Side-chain replacements in a minibinder against a Nitrospira SET domain

A phenylalanine, set on a β-strand beside a methionine and an arginine, marked the binding site on the target, a SET domain-containing protein from Nitrospira. All structures and binding effects described here came from computation, not from laboratory measurement.

Target sequence: MEVKTSVIEGRGLYTKVPLRPRQKIGEYEGERISQREGRRRAKIQKWIAIVEVNNGKSIDGAEETTGFRFINHSCTPNTFMRIIGERAEFYALHPIKAGTELTLDYGDSHHNGELACTCGSRKCRKFL

Starting binder: NRERERIYRREKRAIRGMSDAEVRALGERVKRTGDEERPFDAVDFASSVLQELADSDDPADARLRRKVRRLFLIATGQEDAALR

Predicted starting complex, target first:
């Protein structure tokens, strides 16, 4: 996988190889912290890299090197994240060609509908 | 496979008739129990439906896609993951 300039926003995560449907792409790595600590950090970080997992825990990916902290939102994503216990795993939703930017539906983001979505999808929700 | 298609068609019809509260309750049950009491993988079902309906202009399909998206986010634990 490779991080480079995105057509969606800023930098994005790209696959170097084709991916098959439901293929595991990787896991979100980072500092294991409490959910409370994660929410405190999310209020002050300009570029939030916090994933909340189960059991009152979060993962702070500010220093991770796998590139998943750069995955951009799309209203028609090509990946999904599965929270299993205290882990966050990424999977392909459908076939993905090599060189494609990986995208995720962020769900109910930290932005509370206040950030304009720039994903370009035909059925874009327009706000995150 | 014809049985999988029949099962998925039945589940789509059921979800079309659900309230948002019923969809949420279903997602929480799938999250808690997995697919142990279901004849199919709920995540596979949801992702298949979302892909099928991605470009539909039909308002009924838009409502179904919204409900299935909510089910998918809850069942996978993504609803409160808050990546950004």
């Amino acid at each position: 996988m490779e991080v480079k300039t995105s057509v969606i926003e800023g930098r994005g995560l790209y696959t170097k190889v084709p991916l098959r449907p439901r293929q595991k792409i990787g896991e979100y790595e980072g500092e294991r912290i409490s959910q409370r600590e994660g929410r405190r950090r999310a209020k002050i970080q300009k570029w939030i890299a916090i994933v909340e997992v189960n059991n009152g825990k979060s993962i702070d990916g500010a220093e991770e090197t796998t590139g998943f902290r750069f995955i951009n939102h799309s209203c028609t994503p090509n990946t999904f994240m599965r929270i299993i216990g205290e882990r966050a795993e990424f999977y392909a939703l459908h076939p993905i060609k090599a060189g494609t930017e990986l995208t995720l539906d962020y769900g109910d983001s930290h932005h509370n509908g206040e950030l304009a979505c720039t994903c370009g999808s035909r059925k874009c929700r327009k706000f995150l | 496979n014809r049985e999988r298609e029949r099962i998925y068609r039945r589940e789509k019809r059921a979800i079309r008739g659900m309230s948002d509260a019923e969809v949420r309750a279903l997602g929480e049950r799938v999250k808690r129990t997995g697919d142990e009491e279901r004849p199919f993988d709920a995540v596979d079902f949801a992702s298949s439906v979302l892909q099928e309906l991605a470009d539909s202009d039909d308002p009924a399909d838009a409502r179904l896609r919204r409900k299935v998206r909510r089910l998918f986010l809850i069942a996978t634990g993504q609803e409160d993951a808050a990546l950004r």

The 84-residue binder met the target mainly through its third and fourth helices and C-terminal tail. Each candidate carried several replacements in the binder and was compared with the working design, the best obtained up to that point.

Candidate 1. Under glutamine 51 to serine, arginine 69 to serine and threonine 76 to tryptophan, predicted binding was far worse. No reliable pose emerged. In helix 4, Arg69 had formed a salt bridge with target Asp105, and Thr76 had rested on target Phe80. Serine cannot supply the charge, and tryptophan may have been too bulky.

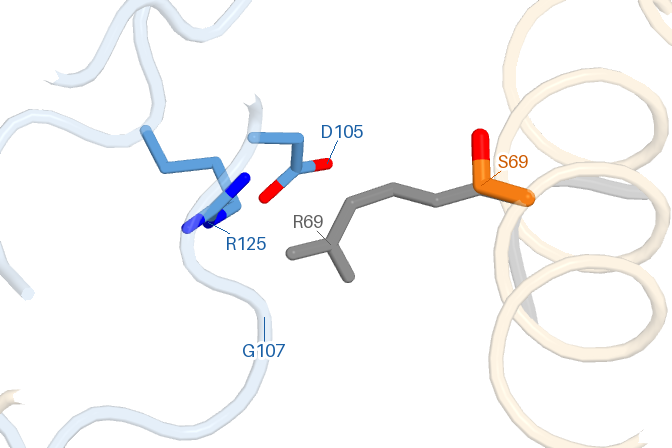
Arginine 69 to serine, overlaid on the earlier pose near target Asp105 and Arg125, with the old side chain gray, the new one orange and target residues blue. Only one of the repeated predictions is pictured each time, with dashes for its possible hydrogen bonds; the description keeps to bonds found in a majority of the models.

Candidate 2. Binding with lysine 31 to arginine, glutamate 36 to proline and serine 47 to histidine was predicted to hold. Pro36 reached target Arg82, and His47 in helix 3 lay against target Leu93 and His94. The tail, however, lost a backbone hydrogen bond to target Glu52, possibly offsetting these gains.

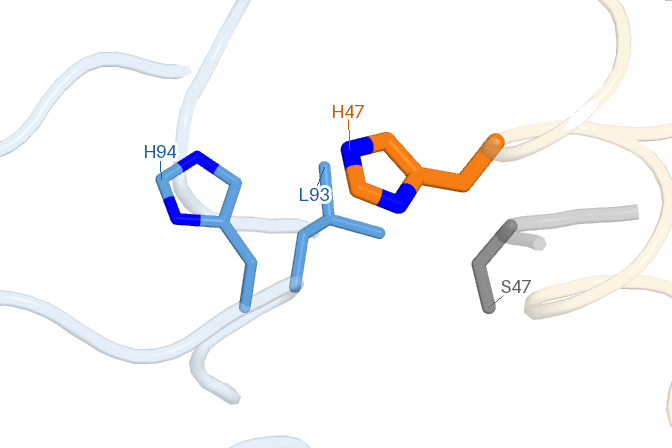
Serine 47 to histidine, with target Leu93 and His94.

Candidate 3. After glutamine 78 to phenylalanine and alanine 82 to arginine, the modelled binder likely bound as before. Phe78 traded a hydrogen bond to the backbone of target Met81 for nonpolar packing. Arg82 paired with target Glu52 but also approached the like-charged target Arg39.

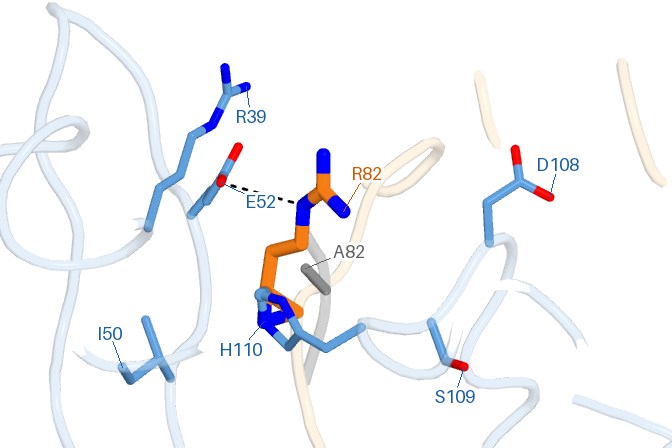
Alanine 82 to arginine, with target Arg39, Ile50, Glu52 and His110.

Candidate 4. Under aspartate 57 to tyrosine and leucine 73 to tyrosine, computed binding was worse. The complex could not be placed with confidence. Tyrosine could not reproduce the salt bridge from Asp57 to target Lys123, and a ring may have fitted poorly where Leu73 had met target Gly107.

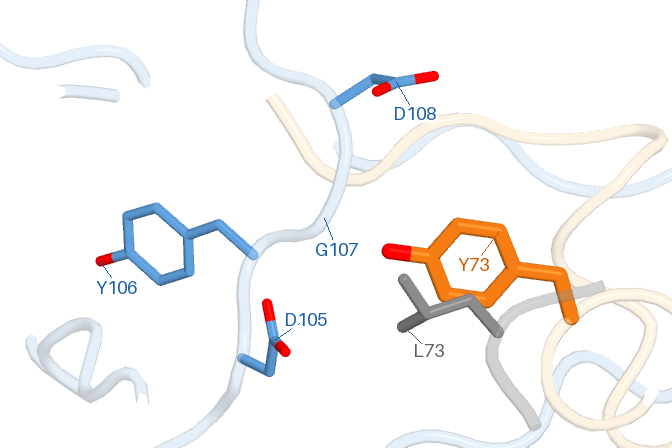
Leucine 73 to tyrosine, with target Asp105 and Gly107.

Candidate 5. Binding with serine 56 to glutamate and arginine 69 to histidine worsened in the prediction. Again the pose was uncertain. Ser56 had only grazed target Lys123, while histidine, shorter than arginine and mostly neutral, was unlikely to keep the salt bridge to target Asp105.

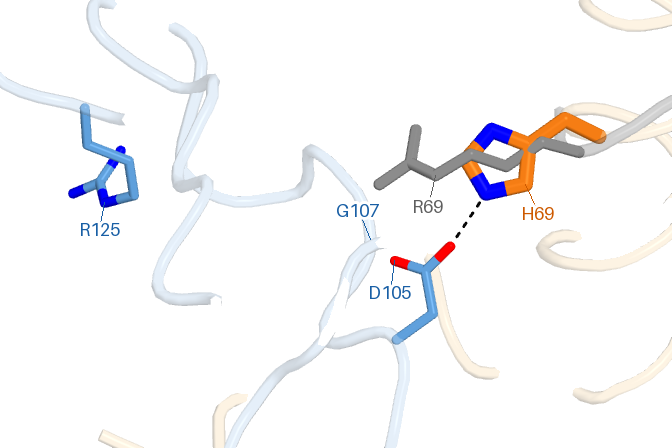
Arginine 69 to histidine, with target Asp105 and Arg125.

Candidate 6. After glutamine 51 to tryptophan, arginine 65 to tryptophan and aspartate 80 to glycine, the binder was expected to bind much more tightly. Trp51 covered target His94, which glutamine had scarcely reached. Trp65 lay against target Lys123 without arginine's like charge, and Gly80 removed an acid near target Glu52. Broader packing and less repulsion plausibly both contributed. This became the working design.

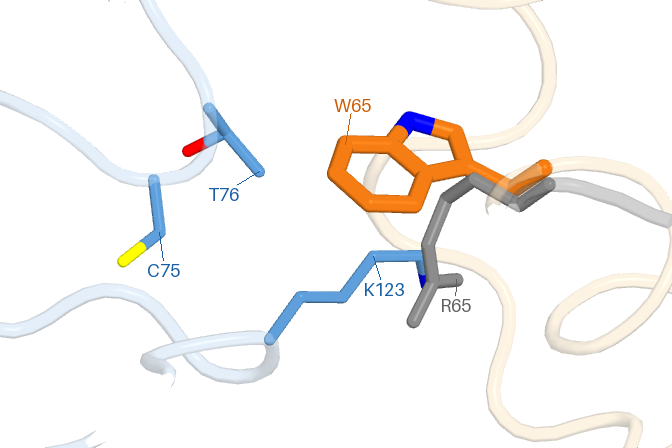
Arginine 65 to tryptophan, with target Thr76 and Lys123.

Candidate 7. Under leucine 53 to methionine and arginine 69 to lysine, predicted binding was worse. Met53 kept the backbone hydrogen bond to target Lys123, and Lys69 kept the salt bridge to target Asp105. Although Ser47 left target Leu93, the contacts offered no clear explanation.

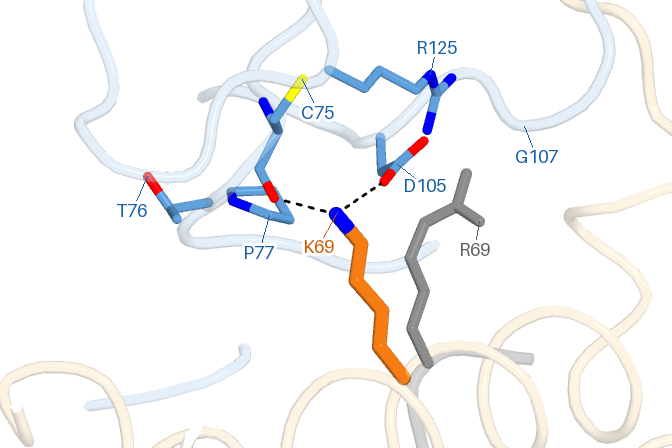
Arginine 69 to lysine, with target Cys75, Asp105 and Arg125.

Candidate 8. Binding with aspartate 44 to glutamine, alanine 82 to lysine and arginine 84 to tyrosine worsened in the model. Gln44 in helix 3 gave up a salt bridge to target Arg22. The tail also rearranged, with Lys82 meeting target Glu52 and position 84 moving from target Tyr106 to Ile50. Either change could have been costly.

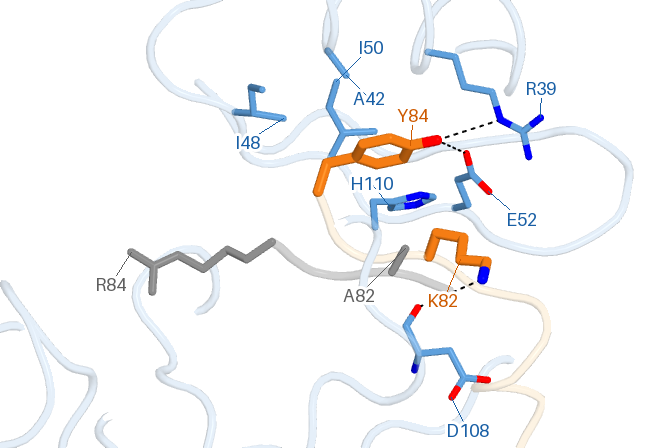
Arginine 84 to tyrosine and alanine 82 to lysine, with target Ile50, Glu52 and His110.

Candidate 9. After arginine 69 to asparagine and leucine 83 to tyrosine, the predicted binding remained about the same. Asn69 hardly reached target Asp105. Tyr83 moved from leucine's place by target Tyr28 and Val51 to pair its backbone with target Ile50 and hydrogen-bond to target Arg39 and Glu52. Either the lost salt bridge was dispensable or the tail compensated.

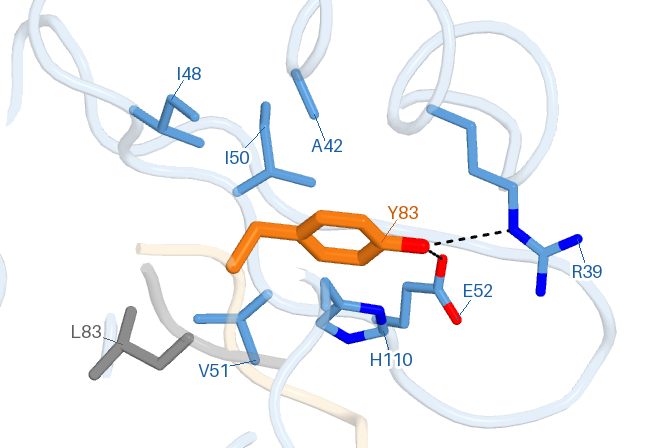
Leucine 83 to tyrosine, with target Arg39, Ile50 and Glu52.

Candidate 10. Under arginine 38 to leucine, alanine 82 to methionine and leucine 83 to arginine, computed binding was better. Position 38 made no lasting contact. Met82 left target His110 for the hydrophobic side chains of target Met81, Leu104 and Tyr106. Arg83 paired its backbone with target Ile50 and formed a salt bridge with target Glu52, apparently tolerating nearby target Arg39. All three replacements were carried forward.

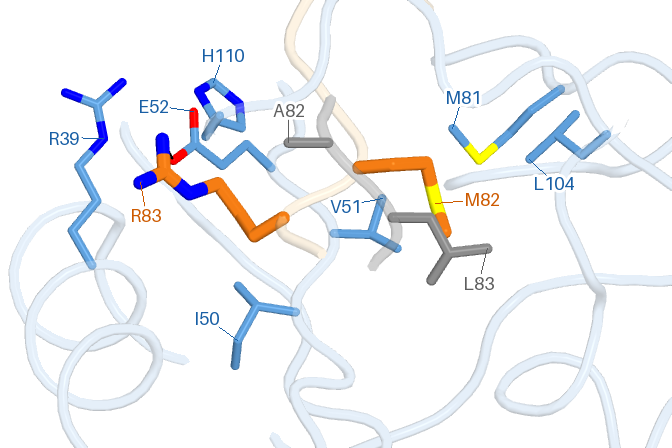
Leucine 83 to arginine and alanine 82 to methionine, with the old binder overlaid on the new pose near target Ile50, Glu52, Met81 and Leu104.

Candidate 11. Binding with aspartate 44 to serine, leucine 50 to methionine and threonine 76 to glutamine was predicted to worsen sharply. Ser44 lost the salt bridge to target Arg22, and position 50 stayed clear of the target. Gln76 still touched target Phe80 but lost threonine's packing on target Arg82 and its hydrogen bond to the backbone of target Met81. A short hydroxyl-bearing side chain may have suited this strand better.

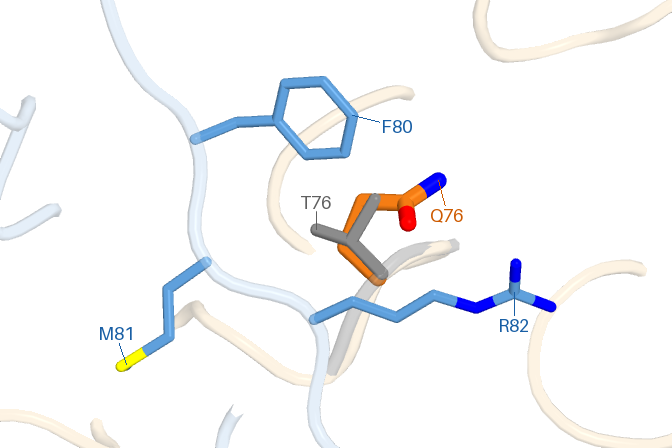
Threonine 76 to glutamine, with target Phe80, Met81 and Arg82.

Candidate 12. After serine 56 to threonine and glutamine 78 to histidine, the modelled binder likely bound more loosely. Position 56 remained peripheral. His78 hydrogen-bonded to the backbone of target Asp105 instead of Met81, and Gly80 lost its bond to target His110, suggesting a less well-seated tail.

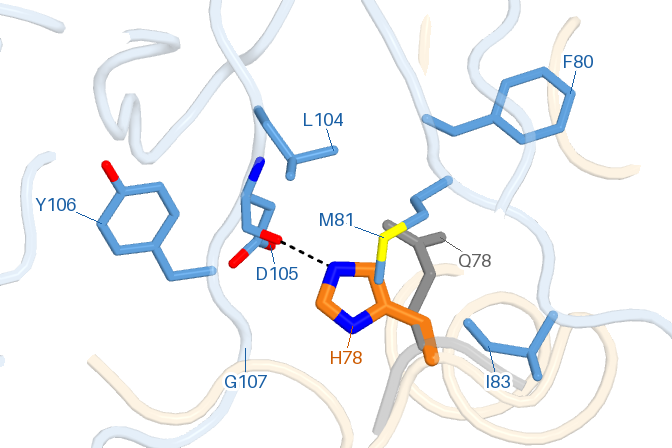
Glutamine 78 to histidine, with target Met81, Asp105 and Tyr106.

Candidate 13. Under glycine 77 to tryptophan and arginine 83 to glutamate, predicted binding was worse. Trp77 reached target Asn54 and Ile83, but binder Thr76 and Gln78 came away from target Phe80. Glu83 kept the backbone pairing while placing an acid beside target Glu52, probably turning attraction into repulsion.

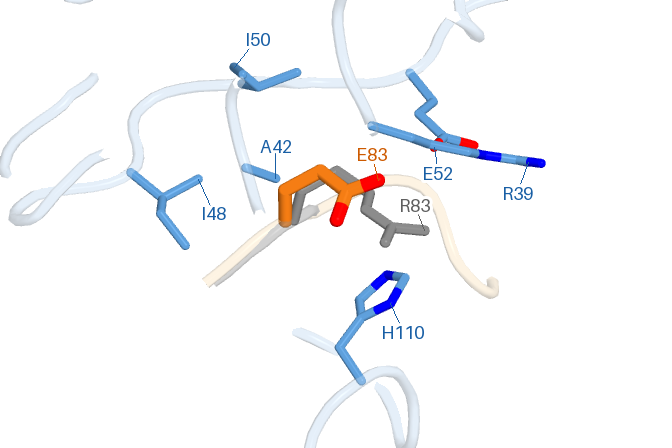
Arginine 83 to glutamate, with target Arg39, Ile50 and Glu52.

Candidate 14. Binding with leucine 53 to tyrosine, glutamate 79 to serine and glycine 80 to threonine held in the prediction. Position 53 stayed marginal. Ser79 replaced a like-charge encounter with hydrogen bonds to target Asp108, while Thr80 lost glycine's backbone bond to target His110. The effects may have cancelled.

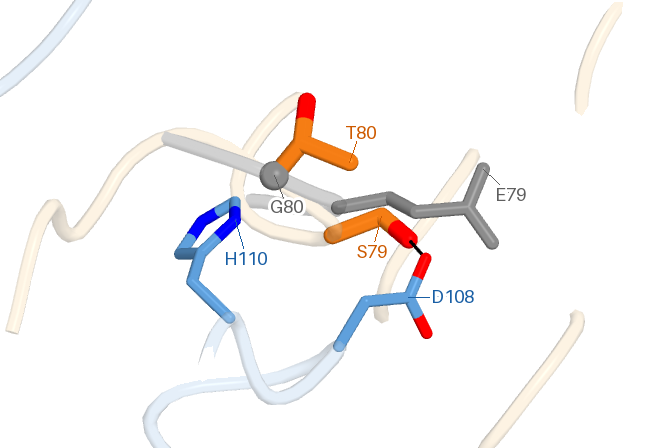
Glycine 80 to threonine and glutamate 79 to serine, with target Asp108 and His110.

Candidate 15. After valine 43 to leucine, arginine 69 to histidine and phenylalanine 72 to tyrosine, the binder was expected to bind far more loosely. Leu43 shifted from target Phe80 to Arg82, and Tyr72 lost target Leu93 while bringing a hydroxyl to a nonpolar patch. His69 hydrogen-bonded to target Asp105 in place of the salt bridge, and Arg70 lost its pairing with target Asp108. No single cause could be separated.

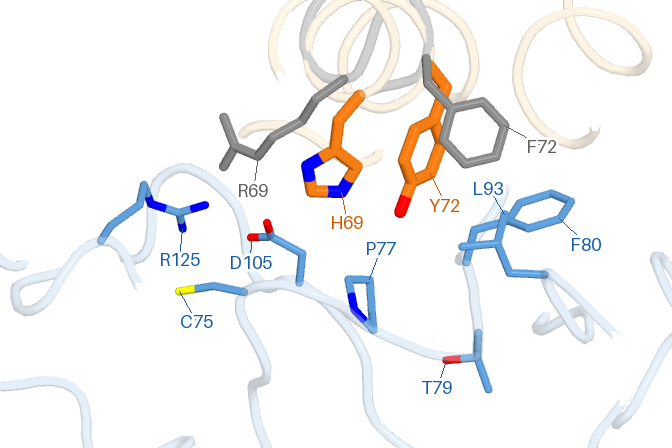
Arginine 69 to histidine and phenylalanine 72 to tyrosine, with target Phe80, Leu93 and Asp105.

Candidate 16. Under serine 47 to alanine and serine 48 to glutamate, computed binding was better. Ala47 packed against target Arg22, to which serine had hydrogen-bonded. Glu48 reached the same arginine and added a salt bridge alongside that of Asp44. The extra charge pair, and perhaps the helix preference of both new residues, could explain the gain. This became the working design.

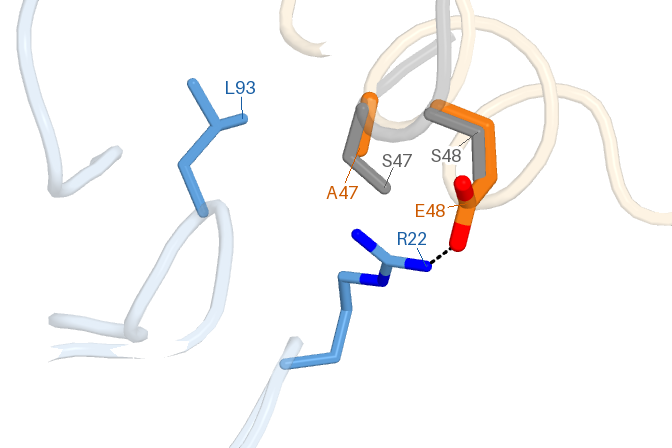
Serine 47 to alanine and serine 48 to glutamate, with target Arg22 and Leu93.

Candidate 17. Binding with aspartate 55 to glutamate, tryptophan 65 to aspartate and leucine 73 to lysine worsened in the model. Glu55 gained a salt bridge to target Arg122, but Lys73 merely took over target Asp105 from Arg69. Asp65 lost the ring's packing on target Lys123, which the new charges apparently did not repay.

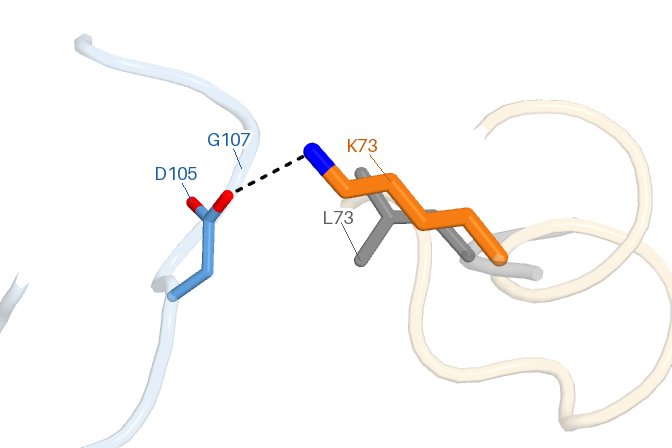
Leucine 73 to lysine, with target Asp105 and Gly107.

Candidate 18. After aspartate 44 to tryptophan, glutamate 48 to aspartate and arginine 83 to histidine, the modelled binder likely bound more loosely. Trp44 spread over target Arg22, Phe80 and Tyr91 but gave up its salt bridge. The shorter Asp48 still paired with target Arg22 without packing against it, and His83 offered target Glu52 a hydrogen bond in place of a charge. Added bulk seemed a poor exchange for these ionic contacts.

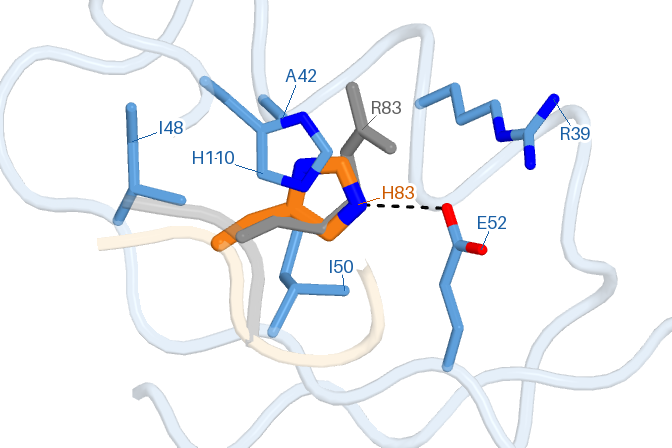
Arginine 83 to histidine, with target Ile50, Glu52 and His110.

Candidate 19. Under leucine 38 to arginine, alanine 54 to valine and phenylalanine 72 to leucine, predicted binding was better. The restored Arg38 made no lasting contact. Val54, joined by Trp65, packed against target Thr76, and Asp55 gained a salt bridge to target Arg122. Leu72 kept target Phe80 but released Leu93, so the smaller side chain may have let the helices settle differently. These replacements were kept.

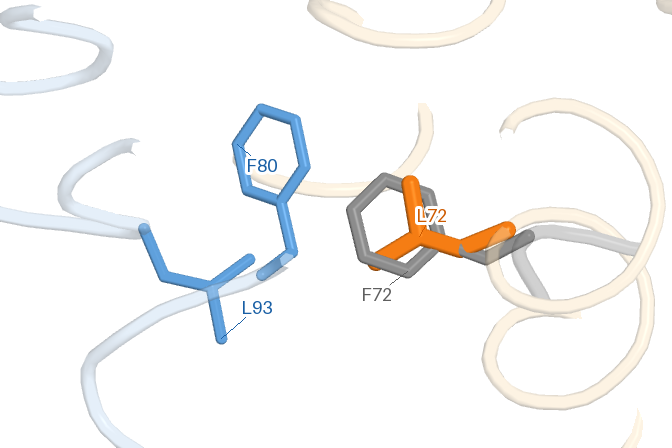
Phenylalanine 72 to leucine, with target Phe80 and Leu93.

Candidate 19 was the best design overall, with a confidently modelled interface and predicted binding far better than that of the starting binder.

Final binder: NRERERIYRREKRAIRGMSDAEVRALGERVKRTGDEERPFDAVDFAAEVLWELVDSDDPADARLWRKVRRLLLIATGQEGAMRR

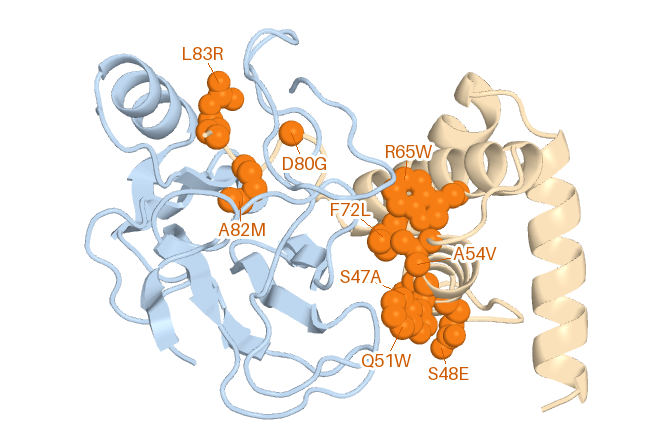
The final complex, with the target pale blue, the binder pale orange and side chains that differ from the start as orange spheres.

Because replacements came in groups, the preferences of this target remained inferences. Around target Phe80, the predictions favored compact side chains: binder Val43, Leu72 and Thr76. They favored broad rings at binder positions 51 and 65, against target His94 and Lys123, with valine at 54 against target Thr76. Target Arg22 was best met by binder Asp44 and Glu48, with alanine at 47. In the tail, they favored methionine at 82 against target Met81, Leu104 and Tyr106, and arginine at 83 beside target Glu52. Binder Arg69 remained paired with target Asp105, although one candidate lost that bridge at no net predicted cost.

The predictions argued against removing the acid at binder position 44, enlarging Thr76, replacing Leu73 with tyrosine or lysine, and putting an acid at 65 or 83. Additional contacts often brought no predicted gain when they came at the expense of existing ones.